# Changing a nanobody against a phage tail assembly protein

The target is a phage tail assembly protein from the FCB group, or possibly one domain of it: MEYTLIKPVTKSNGEEIKTVEIRESFTGRDVRTVCNSKGEGDAQVKLVVCATGFSDTFVDNMDARDVNAISKMVKPFFSVGEN

The starting binder is a 126-residue nanobody: QVQLVESGGGLVQPGGSLRLSCAASGSDGRYLYRGWYRQAPGKQRELVAHITRSGRTDYADSVKGRFTISRDNAKNTVYLQMNSLKPEDTAVYYCNESLRYPDDDDGYDDEGYSSWGQGTQVTVSS

Folding the sequences together gives this model.
């Protein structure tokens, strides 16, 4: 699925990323990555890392509203139907 | 368990054209990015073009306007149409299927998120 960034991110070559690809299925490896994070903030960043394939550094420089929106979009894929 | 097989490489004169193909088998369709990379002797592997799962494309500045990446989802195959070939395009071309964004700042991380083909040689020489 696609997500349109509230704030585009500038690549090292000067081009902008305005729309990102979001994973719709995850594995136990992704669960391990998120669960082994260093606190709730890092866990949210790791969700976005897993969802987009961006590096930690890339996600660290994204707008917080975009990080929050993407993590909310993908968090249900880590659940078994519980709220 | 994804296997990527490149084909279509060869020897071509400057100004010529080639079409590379990359057939994937064993893919579960969970990739985000498919792309073509190339490596000339003594140089680092570089991104040539990529296509996202949703079909958006991006190109290295050196190939914009000359190369076109496309796909056939029914055949699980990605193509690279290379026109107006130059001697500097001479390299081994690798296809890739990945969950990692192809970002120059982070390099390429093969920690189980990427699959690579064996490569196909493209030689542009008069």
């Amino acid at each position: 699925m696609e997500y349109t960034l509230i704030k585009p991110v500038t690549k090292s070559n000067g081009e902008e990323i305005k729309t990102v690809e979001i994973r719709e299925s995850f594995t136990g490896r992704d669960v391990r990555t998120v669960c082994n994070s260093k606190g709730e903030g890092d866990a949210q960043v790791k969700l976005v890392v897993c969802a987009t394939g961006f590096s930690d550094t890339f996600v660290d420089n994204m707008d917080a509203r975009d990080v929050n929106a993407i993590s909310k979009m993908v968090k249900p894929f880590f659940s078994v139907g519980e709220n | 368990q994804v296997q990527l097989v490149e084909s279509g490489g060869g020897l071509v004169q400057p100004g010529g054209s080639l079409r590379l193909s990359c057939a994937a088998s064993g893919s579960d369709g969970r990739y985000l990015y498919r792309g073509w990379y190339r490596q000339a002797p003594g140089k680092q592997r570089e991104l040539v073009a990529h296509i996202t799962r949703s079909g958006r494309t991006d190109y290295a500045d050196s190939v914009k306007g000359r190369f076109t990446i496309s796909r056939d989802n029914a055949k699980n195959t990605v193509y690279l149409q290379m026109n107006s070939l130059k001697p500097e395009d001479t390299a081994v071309y690798y296809c890739n299927e990945s969950l990692r964004y192809p970002d120059d700042d982070d390099g390429y991380d093969d920690e189980g998120y990427s699959s690579w083909g064996q490569g196909t040689q493209v030689t542009v020489s008069s």

Every structure and binding effect here is computed, not measured. Numbering runs sequentially along each chain, without an antibody scheme.

The nanobody's CDR2 lies against target E2 and E21 and forms a salt bridge to target K11. CDR1 touches target E21, R23 and T52, while CDR3 spreads across target I17, R23, R29, D30 and G53 to S55. Each design alters the parent, meaning the best binder so far.

1. R53K+D103E changes binder residues that only graze target E21 and F58, respectively. The predicted binding verdict is steady, and the parent stays. K53 rests on target E21, while E103 finds no lasting partner. Both changes preserve charge, which may explain the tolerance.

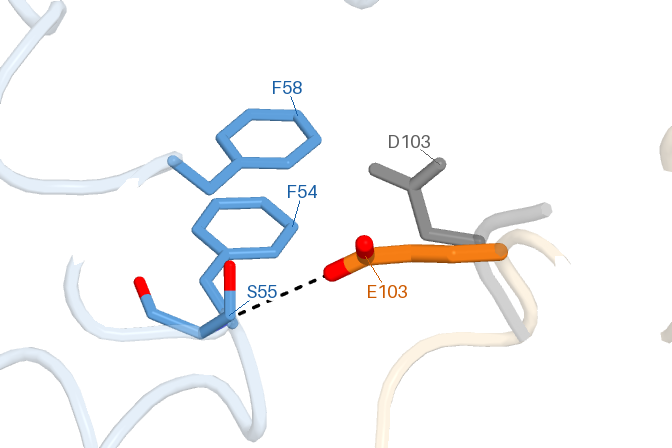
D103E is shown near target F54, S55 and F58, with the old side chain gray, the new one orange and target residues blue. Dashes in these pictures mark polar contacts in a single prediction; a bond that most other predictions lack is treated as absent in the text.

2. Y101F+D105P alters CDR3. Y101 lies against target I17 and F54 and bonds backbone to backbone with G53, while D105 brushes target S12. Relative to the parent, the pair makes a better predicted binder and is carried forward. F101 keeps the tyrosine's contacts and adds target F58, P105 has no stable contact, and binder D103 gains a salt bridge to target K11. Phenylalanine may suit this hydrophobic patch, or proline may shape the loop, but neither is tested alone.

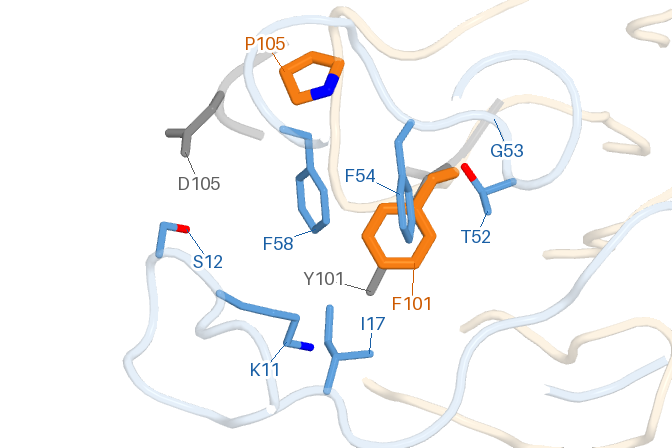
Y101F+D105P is shown with target K11, S12, I17, T52, G53, F54 and F58.

3. L32N+S54G replaces a leucine touching target E21, R23 and T52 and a serine hydrogen-bonded to target E2 and E21. The design is predicted to underperform the parent. N32 bonds to the target backbone at E21 and A51, but G54 retains only a backbone bond to target E21. Losing the serine hydroxyl may outweigh the new bonds, though either change could be responsible.

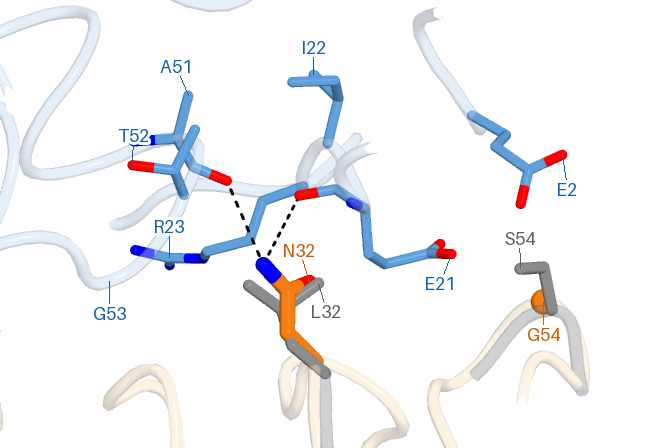
L32N+S54G is shown with target E2, E21, I22, R23, A51, T52 and G53.

4. D58P replaces a CDR2 aspartate that pairs with target K11 and sits near the like-charged E15. The computed verdict is much worse binding. No reliable pose emerges. Proline removes the charge and may also distort the backbone.

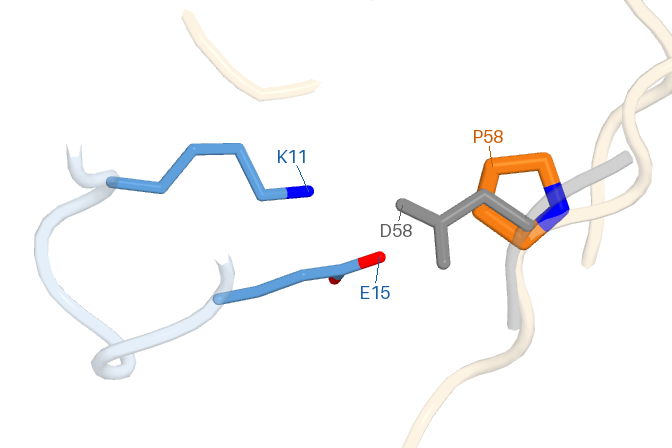
D58P is shown with target K11 and E15.

5. D103T+D104Y changes neighboring CDR3 acids: D103 pairs with target K11, while D104 hydrogen-bonds to target S55 and touches F58. Relative to the parent, this is a poorer binder in the prediction. T103 loses steady contact and Y104 merely leans on target S55, so the missing polar interactions are a likely cost.

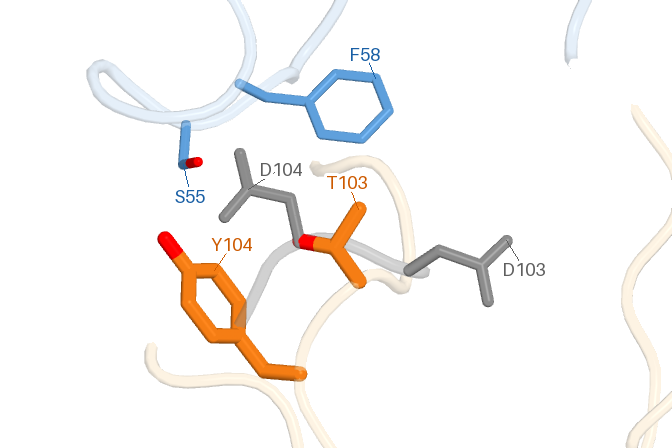
D103T+D104Y is shown with target S55 and F58, the old binder laid onto the new pose.

6. R53D+E111D alters a CDR2 arginine resting on target E21 and a CDR3 glutamate skimming target R29. As modelled, the design underperforms the parent. D53 puts negative charge beside target E21, D111 has no lasting contact, and binder Y108 loses target D30, V49 and C50. Charge repulsion plausibly contributes.

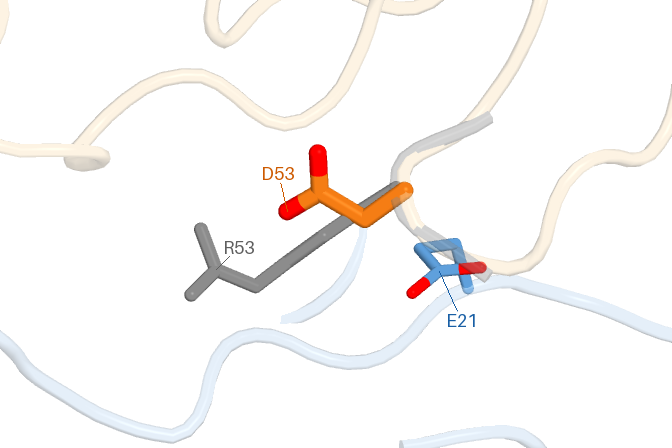
R53D is shown with target E21.

7. R53N changes only the arginine that lies against target E21. The predicted verdict is worsened binding. N53 scarcely reaches that glutamate, suggesting that a short neutral side chain lacks the length or positive charge this site prefers.

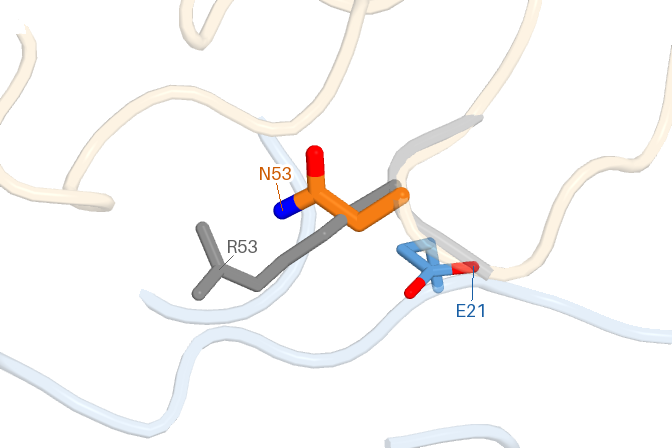
R53N is shown with target E21.

8. F101K replaces the CDR3 ring that contacts target I17, F54 and F58. Compared with the parent, the design is expected to bind more weakly. K101 holds no steady contact, the pose shifts, and binder Y33 loses its bond to target T52. A charged side chain probably cannot anchor the loop on this hydrophobic patch.

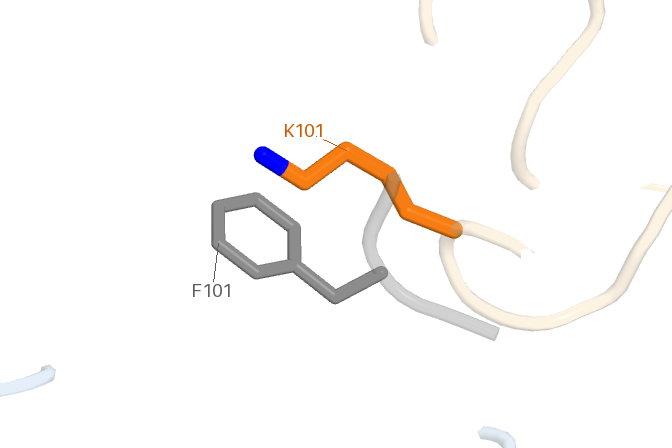
F101K is shown with the old binder laid onto the new pose and no target residue close enough to draw.

9. L99A trims a CDR3 leucine that sits against target R23. The design falls short of the parent in predicted binding. A99 only brushes target R23, T52 and G53, and binder R53 loses its packing against target E21. Leucine's bulk likely fills space that alanine cannot.

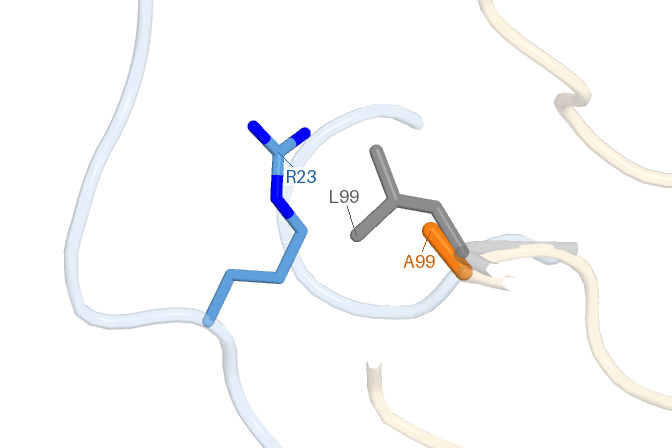
L99A is shown with target R23.

10. L32T changes the CDR1 leucine touching target E21, R23 and T52. The computed verdict is improved binding, and this design becomes the parent. T32 packs against target E21 alone. Binder Y108 gains contact with target T33, while binder R56 loses its bonds to target T19 and E21. These contacts do not clearly explain the gain.

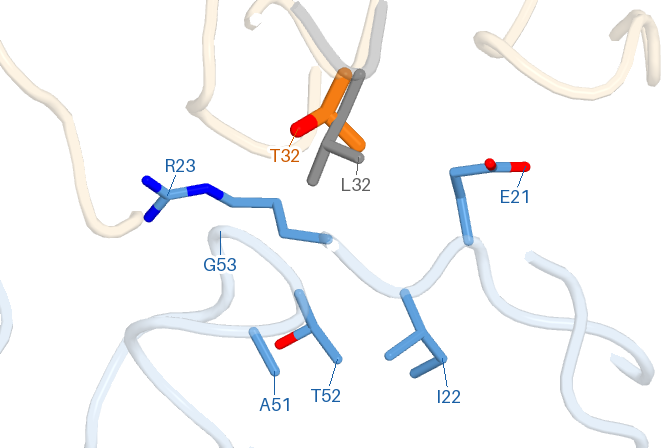
L32T is shown with target E21, I22, R23, A51, T52 and G53.

11. F101E+Y108L replaces aromatic residues in CDR3. F101 covers target I17, F54 and F58, while Y108 hydrogen-bonds to target D30, touches T33, V49 and C50, and pairs with the backbone of G53 and F54. Relative to the parent, this makes a far poorer predicted binder. No dependable pose is found. Putting charge on a hydrophobic patch and removing the tyrosine could both hurt.

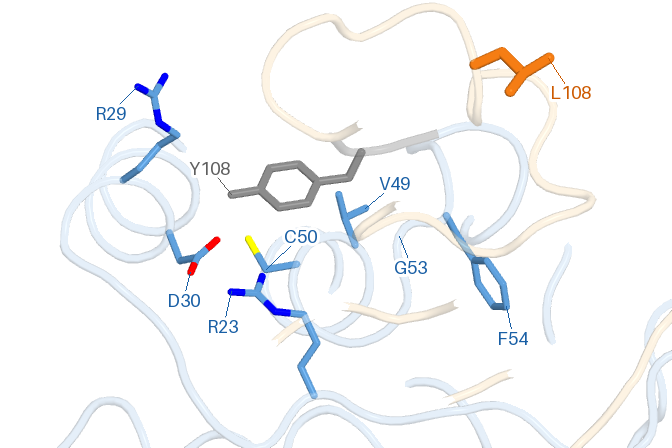
Y108L is laid onto the earlier design's pose, with target R23, R29, D30, V49, C50, G53 and F54.

12. D104N swaps an acid for its amide where CDR3 hydrogen-bonds to target S55, at both side chain and backbone, and touches F58. The design is predicted to underperform the parent by a wide margin. N104 bonds to the target backbone at G53 and S55 but not to the serine side chain. Binder D103 loses its salt bridge, and binder Y108 loses target D30 and T33. The carboxylate may therefore organize the surrounding loop.

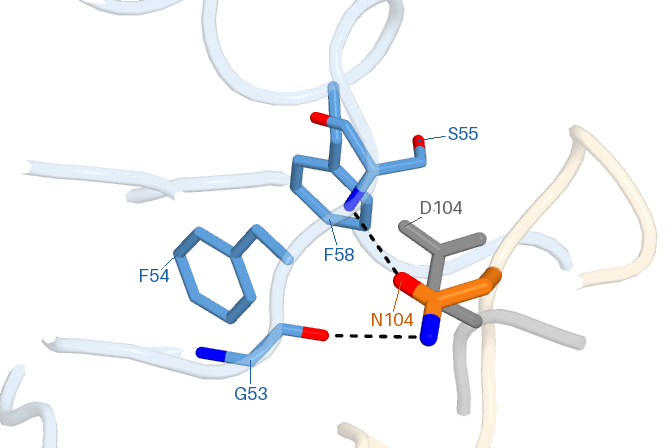
D104N is shown with target G53, F54, S55 and F58.

13. G107Y adds a ring where a CDR3 glycine lightly meets target G53, F54 and S55. The modelled verdict is worsened binding. Y107 finds no stable partner, and its neighbor Y108 loses target D30, T33 and V49. Glycine's small size or flexibility may be what lets that neighbor settle.

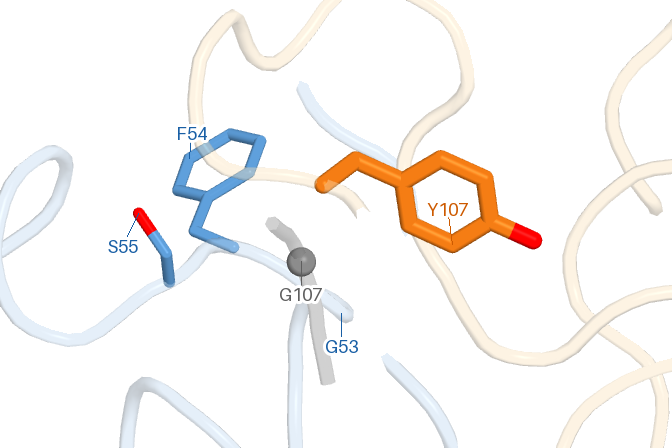
G107Y is shown with target G53, F54 and S55.

14. L99N+D104T changes the leucine on target R23 and the aspartate bonded to target S55. Against the parent, the pair makes a much poorer binder by computation. N99 still meets target R23, but T104 disengages, binder F101 loses target F58, and binder Y108 loses its backbone bond to target F54. This points toward position 104 without isolating it.

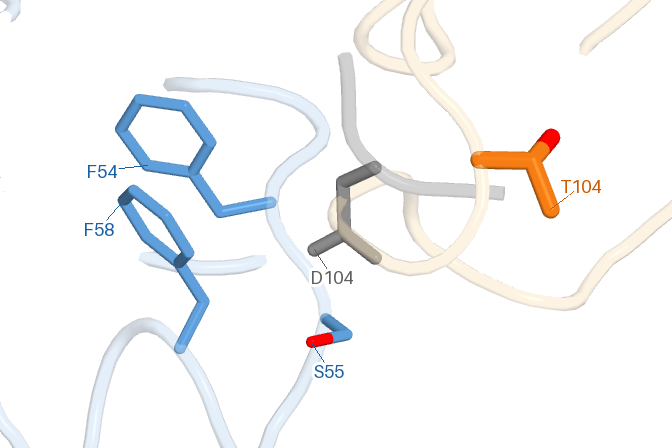
D104T is shown with target F54, S55 and F58.

15. R53K exchanges the arginine resting on target E21 for lysine. The design is predicted to perform like the parent, which stays. K53 barely reaches target E21, much like the earlier asparagine, so positive charge may matter more here than close packing.

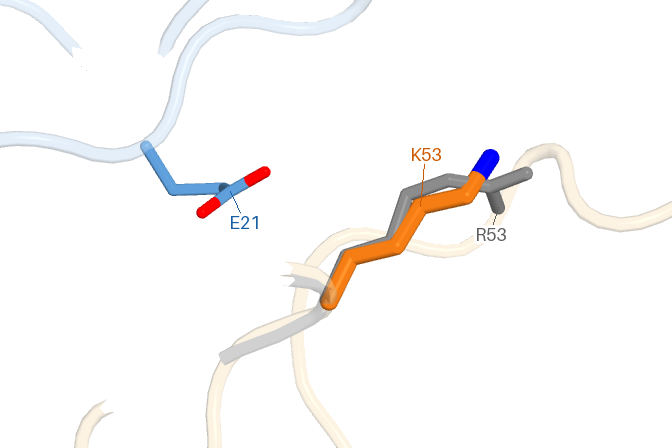
R53K is shown with target E21.

16. D103E lengthens the CDR3 acid that forms a salt bridge with target K11. The predicted verdict is improved binding, and the change is kept. E103 makes the same contacts, so any explanation is tentative, but extra reach may ease the bridge's geometry. In design 1, this change came with R53K in a parent that lacked the bridge.

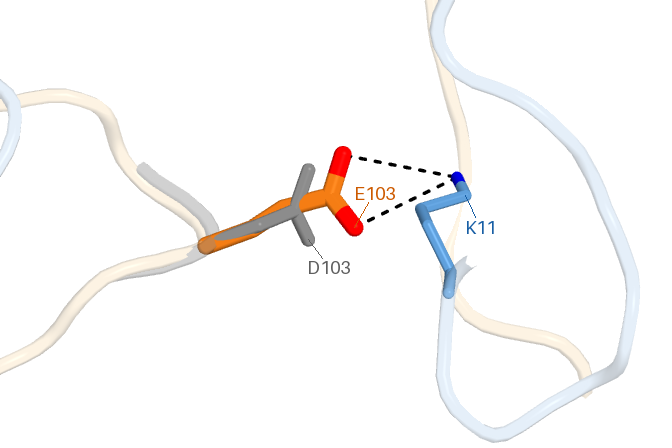
D103E is shown with target K11.

17. R30N+D104E alters a CDR1 arginine hydrogen-bonded to target S25 and the aspartate at target S55 and F58. Relative to the parent, the design is expected to bind far more weakly. Its pose is too uncertain to read. Glutamate may be too long for this site, though losing the arginine could also matter.

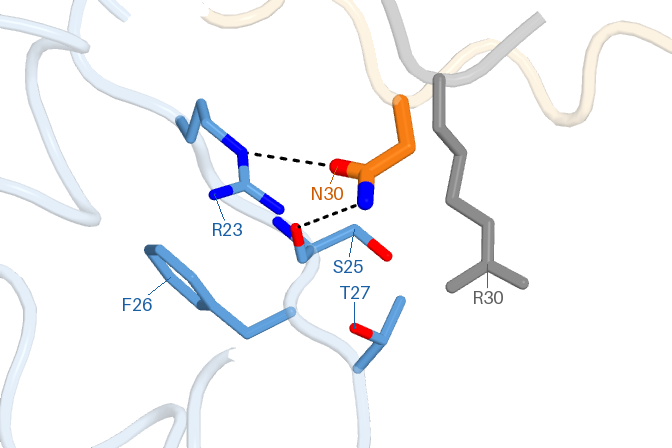
R30N is shown with target R23, S25, F26 and T27.

18. R53H+R100S replaces the arginine on target E21 and a CDR3 arginine that grazes target G53. In the prediction, the design greatly underperforms the parent. It cannot be placed with confidence. Reduced positive charge or an altered loop may be responsible, but no contacts are available to decide.

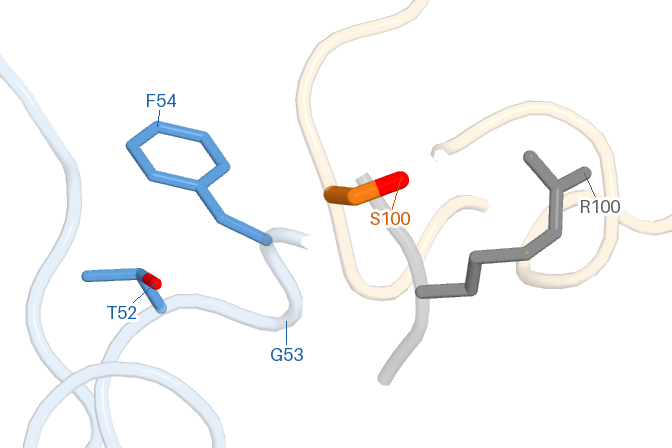
R100S is shown with target T52, G53 and F54.

The best overall is design 16, which carries L32T+Y101F+D103E+D105P. It is predicted to bind far better than the start, with a confidently modelled interface.

Its sequence is: QVQLVESGGGLVQPGGSLRLSCAASGSDGRYTYRGWYRQAPGKQRELVAHITRSGRTDYADSVKGRFTISRDNAKNTVYLQMNSLKPEDTAVYYCNESLRFPEDPDGYDDEGYSSWGQGTQVTVSS

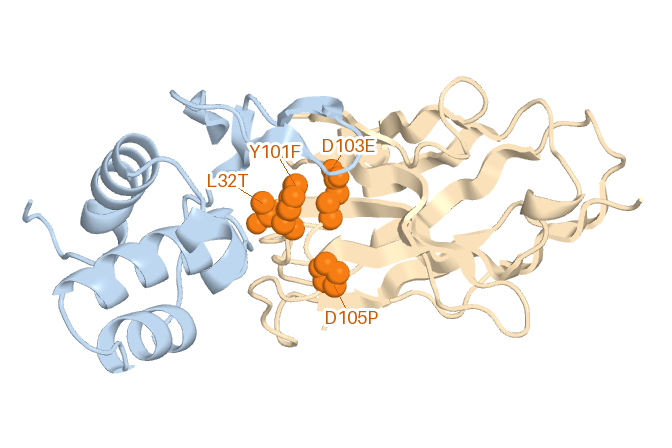
The whole final complex shows the target in pale blue and the binder in pale orange, with side chains that differ from the start as orange spheres.

The predictions favor a binder whose CDR3 combines aromatic packing with precisely placed acids. That means phenylalanine at 101 against target I17, F54 and F58, glutamate at 103 reaching target K11, and aspartate at 104 bonding to target S55. They also favor leucine's bulk at 99 and glycine at 107. Binder Y108 contacts the target broadly and P105 arrives with a predicted gain, though neither is tested alone. Outside CDR3, they favor threonine at 32, a long positive side chain at 53 near target E21, and keeping aspartate at 58 beside target K11.

In the binder, the predictions argue against charge at 101, proline at 58, a short neutral or acidic residue at 53, and a bulky ring at 107. Position 104 deserves particular care, since even the similarly sized asparagine brings a large predicted loss.